# Fitting a nanobody to a halobacterial YokE-like PH domain

The nanobody covers a surface made mostly of loops, mixing charged and hydrophobic side chains, on a YokE-like PH domain-containing protein from Halobacteria.

Target sequence: MIDVPGSSDGSDAMHDDAPDSNPLVSCGFQDGTLHVYDERIHIERPGRSKFADKQIRIGDVRDITYEGRLVISYLQIEQAGVENDEGGFLSTPVDENTVHFGRGKRDCAKRARDAIRDAAELW

Starting nanobody: EVQLVESGGGLVQPGRSLTLSCAASGSTISNDVMGWYRQAPGKQRELVAAIEGSDPSYADSVKGRFTISRDNAKNSIYLQMNSLRPEDTALYYCARPDMVNPGDDYWGQGTQVTVSS

Structures and binding effects alike are computed from a model's assessment of the interface, not measured. Numbering runs sequentially along each chain, without an antibody scheme. Each step modifies the current lead, initially the starting nanobody, and is compared with it.

## Ala50→Ile/Glu52→Gln

In CDR2, Ala50 rests on target Val71, while Glu52 meets target Gly102 and hydrogen-bonds to the Arg103 backbone. What do isoleucine and glutamine do here?

Prediction: The pair is inferior by the score. No reliable pose emerges, so added bulk and lost charge both remain possible causes.

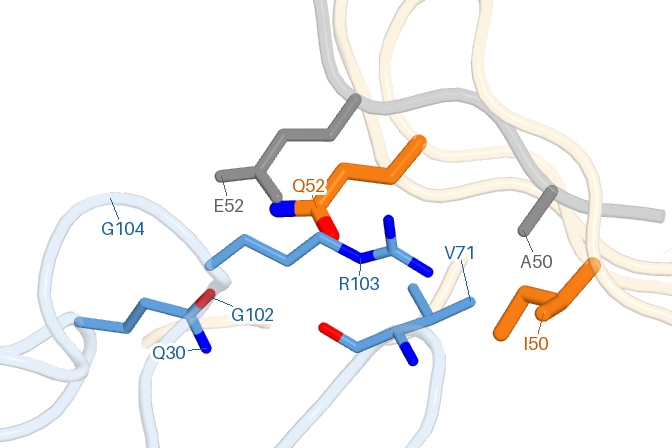
Ala50→Ile/Glu52→Gln near target Val71, Gly102 and Arg103, with old side chains gray, new ones orange and target residues blue. Only one of the repeated predictions is pictured each time, with dashes for its possible hydrogen bonds; the text counts only contacts that most of the models share.

## Asp98→Gly/Asn101→Gln

In CDR3, Asp98 forms a salt bridge with target Arg48, and Asn101 hydrogen-bonds to the target backbone at Arg48 and Lys50. What if they become glycine and glutamine?

Prediction: Modelled affinity decreases, and the binder's placement is uncertain. Either substitution could disrupt these polar links.

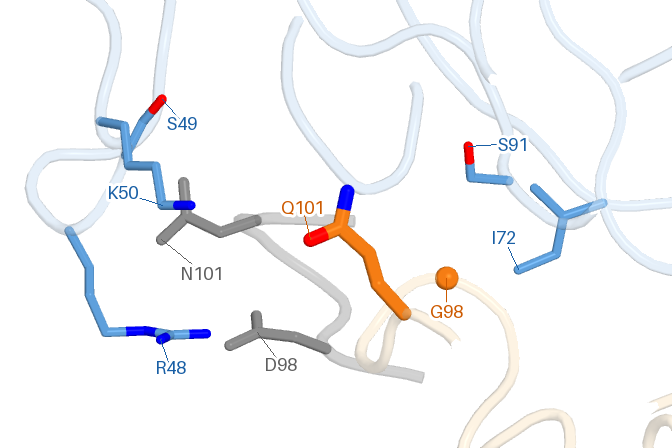
Asp98→Gly/Asn101→Gln overlaid on the earlier pose, beside target Arg48, Ser49 and Lys50.

## Pro102→Gln

CDR3's Pro102 lies against target Asp31 and His100. How does glutamine compare?

Prediction: It is inferior by the score and yields no trustworthy pose. Proline's rigid ring may help shape the loop.

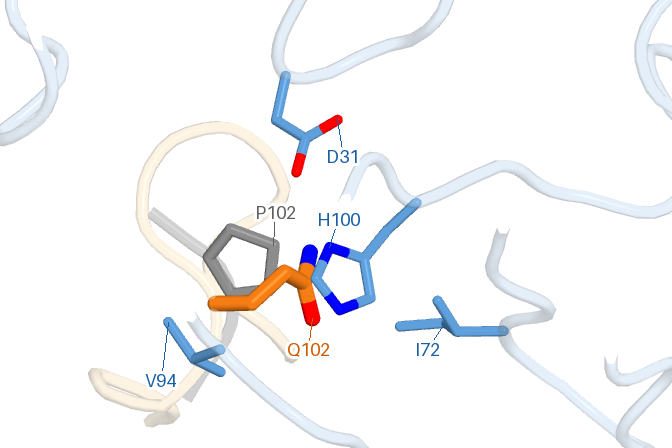
Pro102→Gln near target Asp31 and His100.

## Ser57→Ala/Tyr58→Glu

CDR2's Ser57 sits against target Leu70, which binder Tyr58 only grazes. What follows from alanine and glutamate?

Prediction: Computed affinity increases, making this the current lead. Ala57 touches target Leu70 and Arg103, while Glu58 stays peripheral. Binder Val33 gains contact with target Ile72, and the binder's Pro56 backbone hydrogen-bonds to target Arg103. CDR2 may settle more snugly, though neither substitution can be credited alone.

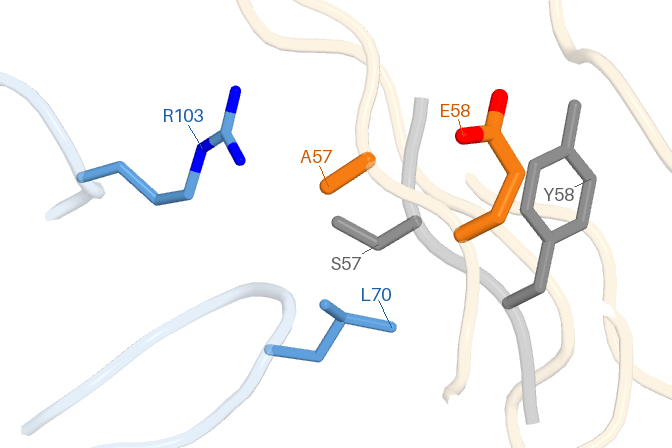
Ser57→Ala/Tyr58→Glu beside target Leu70 and Arg103.

## Pro97→Thr

CDR3's Pro97 now only brushes target Ile72. What does threonine change?

Prediction: The variant is superior by the score and becomes the current lead. Thr97 nestles against Ile72, perhaps helped by its branched side chain or freer backbone. Binder Glu52 and Val100 lose contact with target Gly102 and Pro46, respectively.

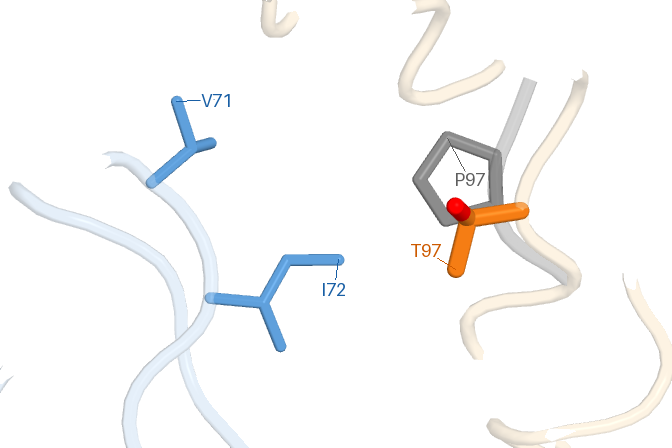
Pro97→Thr beside target Val71 and Ile72.

## Asp55→Thr

CDR2's Asp55 forms a salt bridge with target Arg103. How does neutral threonine fare?

Prediction: Expected affinity decreases. Thr55 scarcely reaches the arginine, and binder Thr97 leaves target Ile72. The missing charge pair is the likely cost.

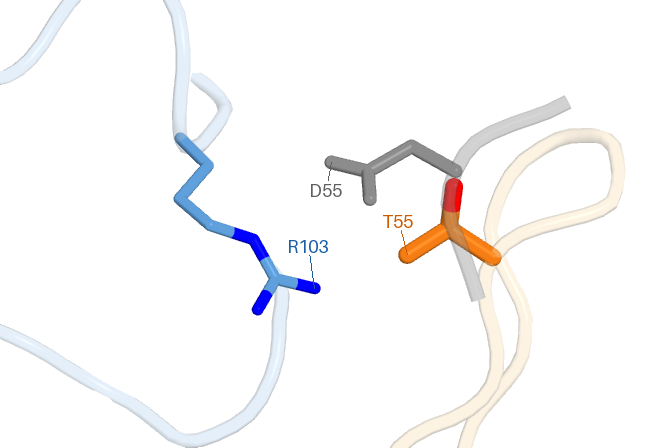
Asp55→Thr beside target Arg103.

## Val33→Glu/Pro56→Ala

CDR1's Val33 touches target Ile72, while CDR2's Pro56 has no consistent contact in this comparison. What about glutamate and alanine?

Prediction: Together they are inferior by the score. Glu33 still meets Ile72, but binder Thr97 and Met99 no longer do, and Ala56 finds no steady partner. Despite contacts gained elsewhere, charge beside a hydrophobic patch or a looser CDR2 may be costly.

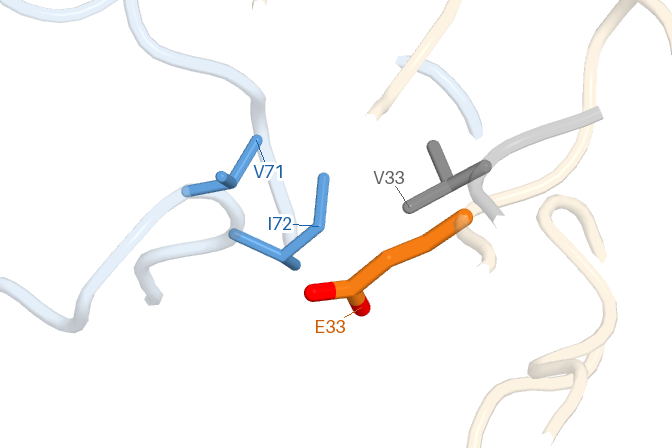
Val33→Glu near target Val71 and Ile72.

## Ala57→Ser/Val100→Ile

CDR2's Ala57 contacts target Leu70, and CDR3's Val100 lies along target Arg48 and Ser49. What do serine and isoleucine bring?

Prediction: Modelled affinity decreases. Ser57 adds a hydrogen bond to target Arg103 and Ile100 reaches target Pro46, so the contacts do not explain the result.

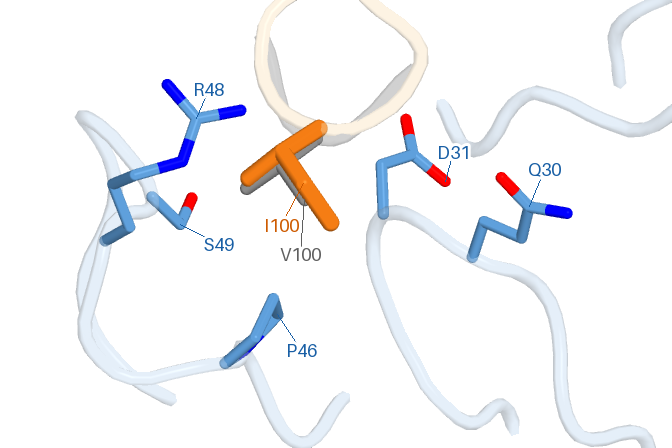
Val100→Ile near target Pro46, Arg48 and Ser49.

## Val33→Gly

Binder Val33 leans on target Ile72. What happens with glycine, which has no side chain?

Prediction: Computed affinity decreases sharply, with no dependable pose. Valine probably supplies useful nonpolar cover for Ile72.

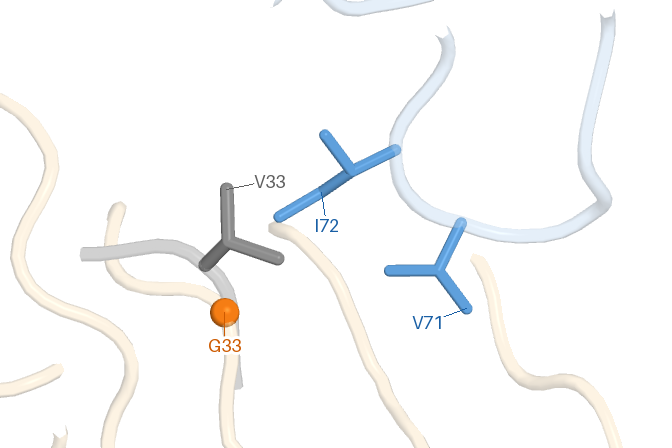
Val33→Gly near target Val71 and Ile72.

## Ala50→Tyr/Asp55→Phe

Binder Ala50 touches target Val71, and binder Asp55 pairs with target Arg103. How do two aromatic rings fare in CDR2?

Prediction: This design is inferior by the score. Tyr50 hydrogen-bonds to target Arg103 and the Leu70 backbone, but Phe55 has no stable partner, and binder Val33 and Ala57 lose hydrophobic contacts. These losses, including the salt bridge, may outweigh the gains.

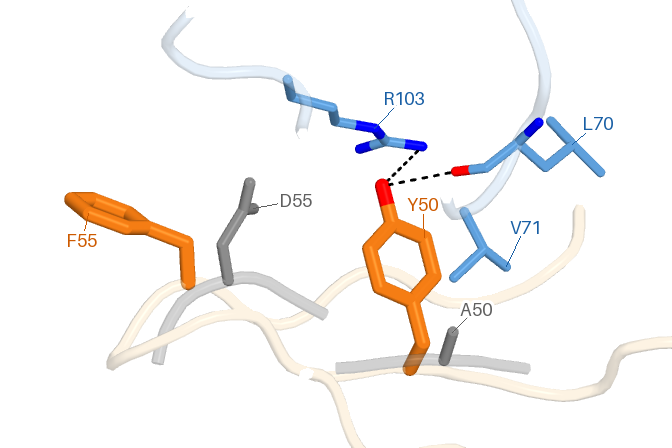
Ala50→Tyr/Asp55→Phe near target Leu70, Val71 and Arg103.

## Asn101→Gln

Binder Asn101 touches target Ser49 and hydrogen-bonds to the backbone on either side. What does lengthening it by one carbon do?

Prediction: The variant is far inferior by the score and cannot be placed confidently. The hydrogen bonds probably depend on asparagine's shorter reach.

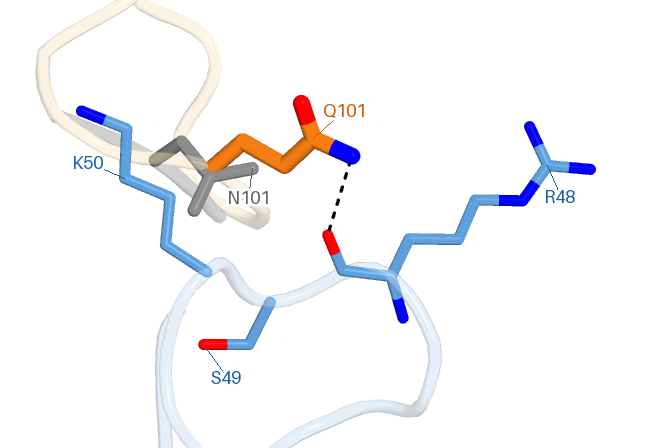
Asn101→Gln beside target Arg48, Ser49 and Lys50.

## Asp105→Val

CDR3's Asp105 makes no lasting target contact. Does valine make a difference?

Prediction: Expected affinity increases, and the substitution joins the current lead. Val105 has no steady partner either, so contacts leave the gain unexplained. An effect on loop shape or charge is possible.

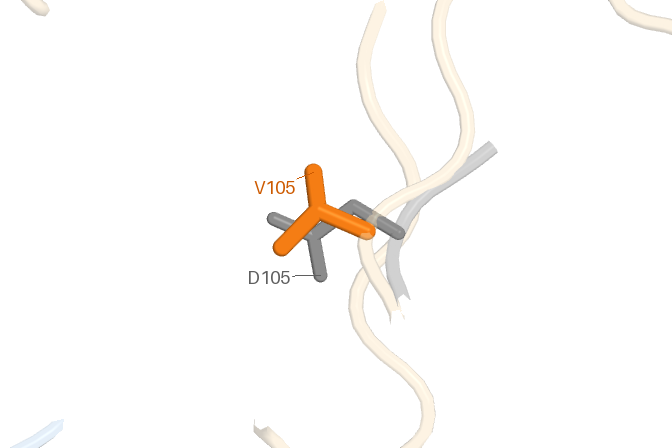
Asp105→Val, with no target residue near enough to draw.

## Asp55→Tyr/Pro102→Tyr

Binder Asp55 pairs with target Arg103, and binder Pro102 meets target Asp31 and His100. What if both become tyrosine?

Prediction: There is a large decrease in modelled affinity. Tyr55 gives up the salt bridge, and Tyr102 reaches target Ile72 as binder Thr97 and Met99 lose it. Lost charge and crowding could both contribute.

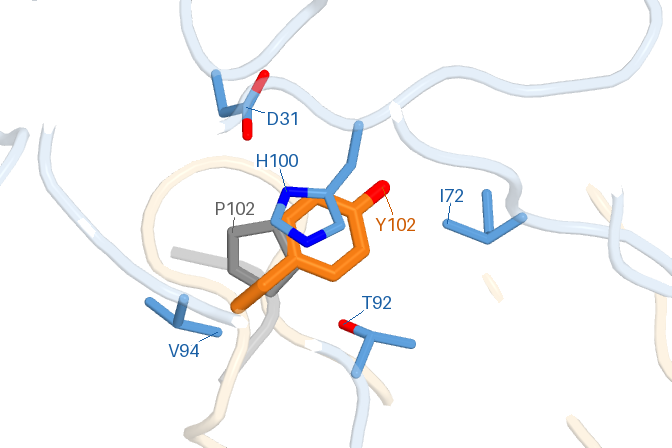
Pro102→Tyr near target Asp31, Ile72 and His100.

## Gly103→Met

CDR3's Gly103 skims target Val94. What does a long nonpolar side chain do?

Prediction: It is far inferior by the score. Met103 contacts target Lys50, Phe51 and Val94, but binder Glu52 loses its hydrogen bond to target Arg103, and binder Pro102 leaves target Asp31. The bulk may shift the nanobody.

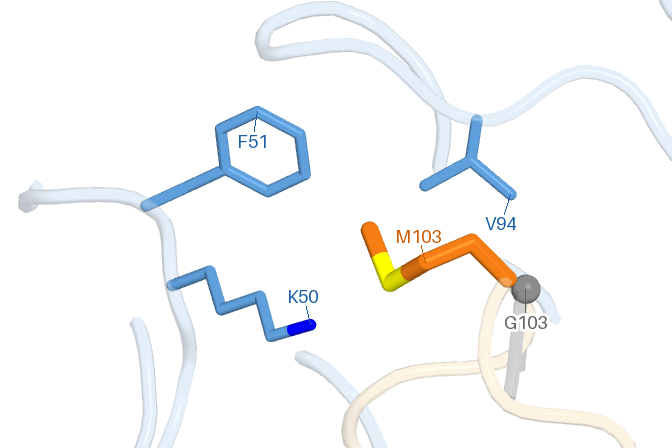
Gly103→Met near target Lys50, Phe51 and Val94.

## Asp98→Ser

Binder Asp98 pairs with the charge of target Arg48. How does uncharged serine compare?

Prediction: Computed affinity decreases steeply. The salt bridge disappears, along with binder Glu52's hydrogen bond and CDR3's hold on target Ile72, although the binder's Met99 backbone bonds to target Gln30. Aspartate likely anchors the loop.

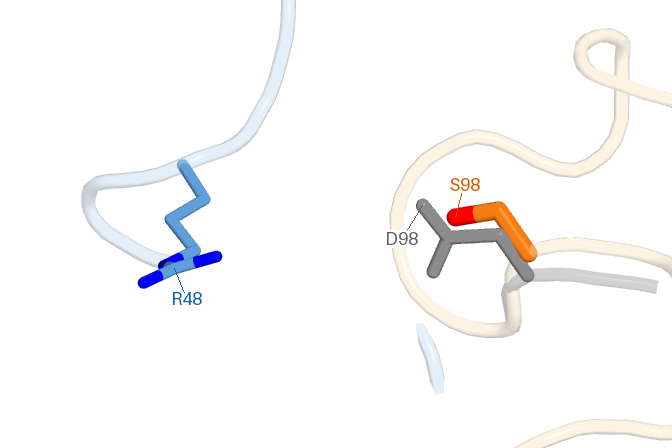
Asp98→Ser beside target Arg48.

## Gly103→Lys

Binder Gly103 lies just within reach of target Val94. What about a positively charged lysine?

Prediction: Lysine is inferior by the score. It touches Val94 and forms a salt bridge with target Asp85, yet binder Glu52 and Pro102 lose the same contacts as with methionine. Bulk again seems responsible, perhaps partly offset by the charge pair.

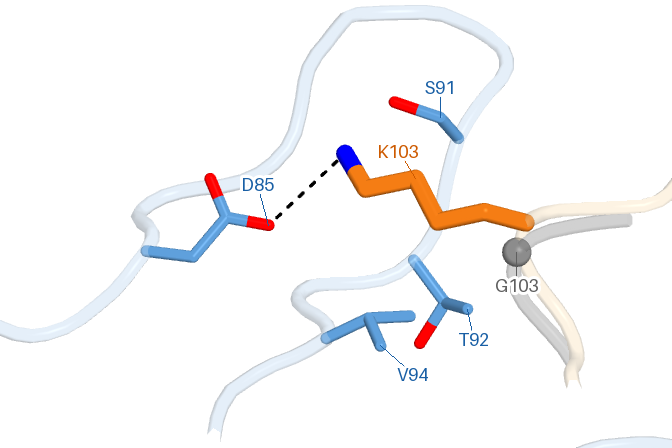
Gly103→Lys near target Asp85 and Val94.

## Met99→Leu

CDR3's Met99 fits among target Gln30, Ile72 and Phe101, with a backbone hydrogen bond to target Asp31. How does leucine do?

Prediction: Expected affinity decreases greatly. Leu99 engages only Gln30, and binder Pro102 loses target Asp31. The site appears to suit methionine's longer, unbranched chain.

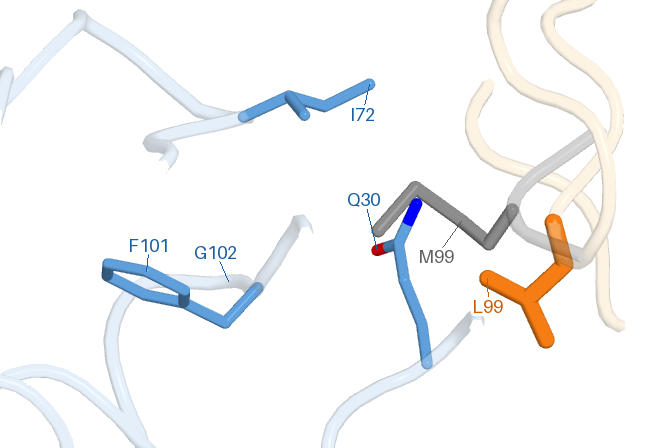
Met99→Leu among target Gln30, Ile72 and Phe101.

## Ala50→Lys/Ala57→Ile

Binder Ala50 and Ala57 rest on target Val71 and Leu70, respectively. What follows from lysine and isoleucine?

Prediction: The combination is far inferior by the score. Both touch Val71, while CDR2's hydrogen bonds to target Arg103 vanish and binder Met99 leaves target Ile72. Larger side chains may push CDR2 out of position.

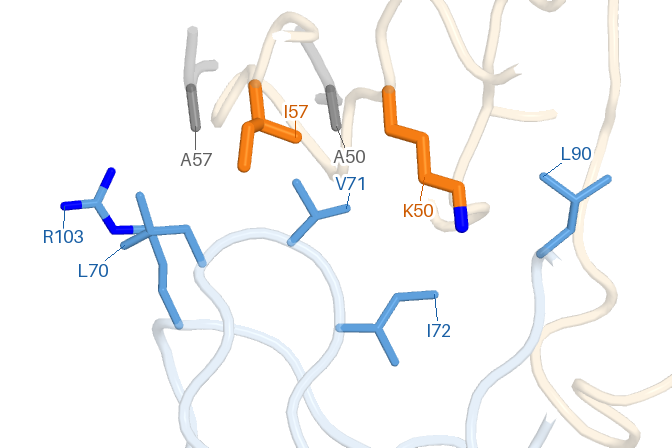
Ala50→Lys/Ala57→Ile near target Leu70, Val71 and Arg103.

## What does this target want from a binder?

The best design carries Ser57→Ala/Tyr58→Glu/Pro97→Thr/Asp105→Val. Its predicted affinity is far above the start's, and its interface is modelled with moderate confidence.

Final nanobody: EVQLVESGGGLVQPGRSLTLSCAASGSTISNDVMGWYRQAPGKQRELVAAIEGSDPAEADSVKGRFTISRDNAKNSIYLQMNSLRPEDTALYYCARTDMVNPGDVYWGQGTQVTVSS

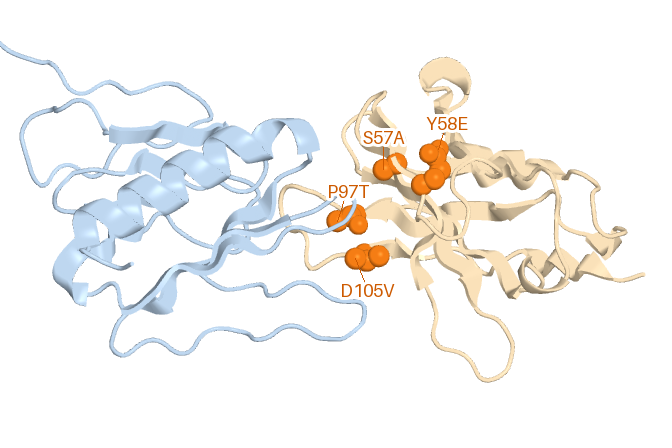
The final complex, with the target pale blue, the binder pale orange and substituted side chains as orange spheres.

The predictions favor acidic binder residues facing the target's basic ones: Asp55 with Arg103, and Asp98 with Arg48. Binder Asp104 pairs similarly with target Lys50 but is never varied. Over the target's hydrophobic Leu70, Val71 and Ile72, they favor the binder's compact Val33, Ala50, Ala57 and Thr97, plus flexible Met99, although the evidence for both alanines comes from paired substitutions.

Elsewhere in CDR3, they favor short Asn101 for hydrogen bonds to the target backbone, rigid Pro102, tiny Gly103, and valine over aspartate at 105. They argue against removing the salt bridges, stripping the side chain from binder position 33, or adding bulk at binder positions 50 and 103, even when that bulk makes new contacts.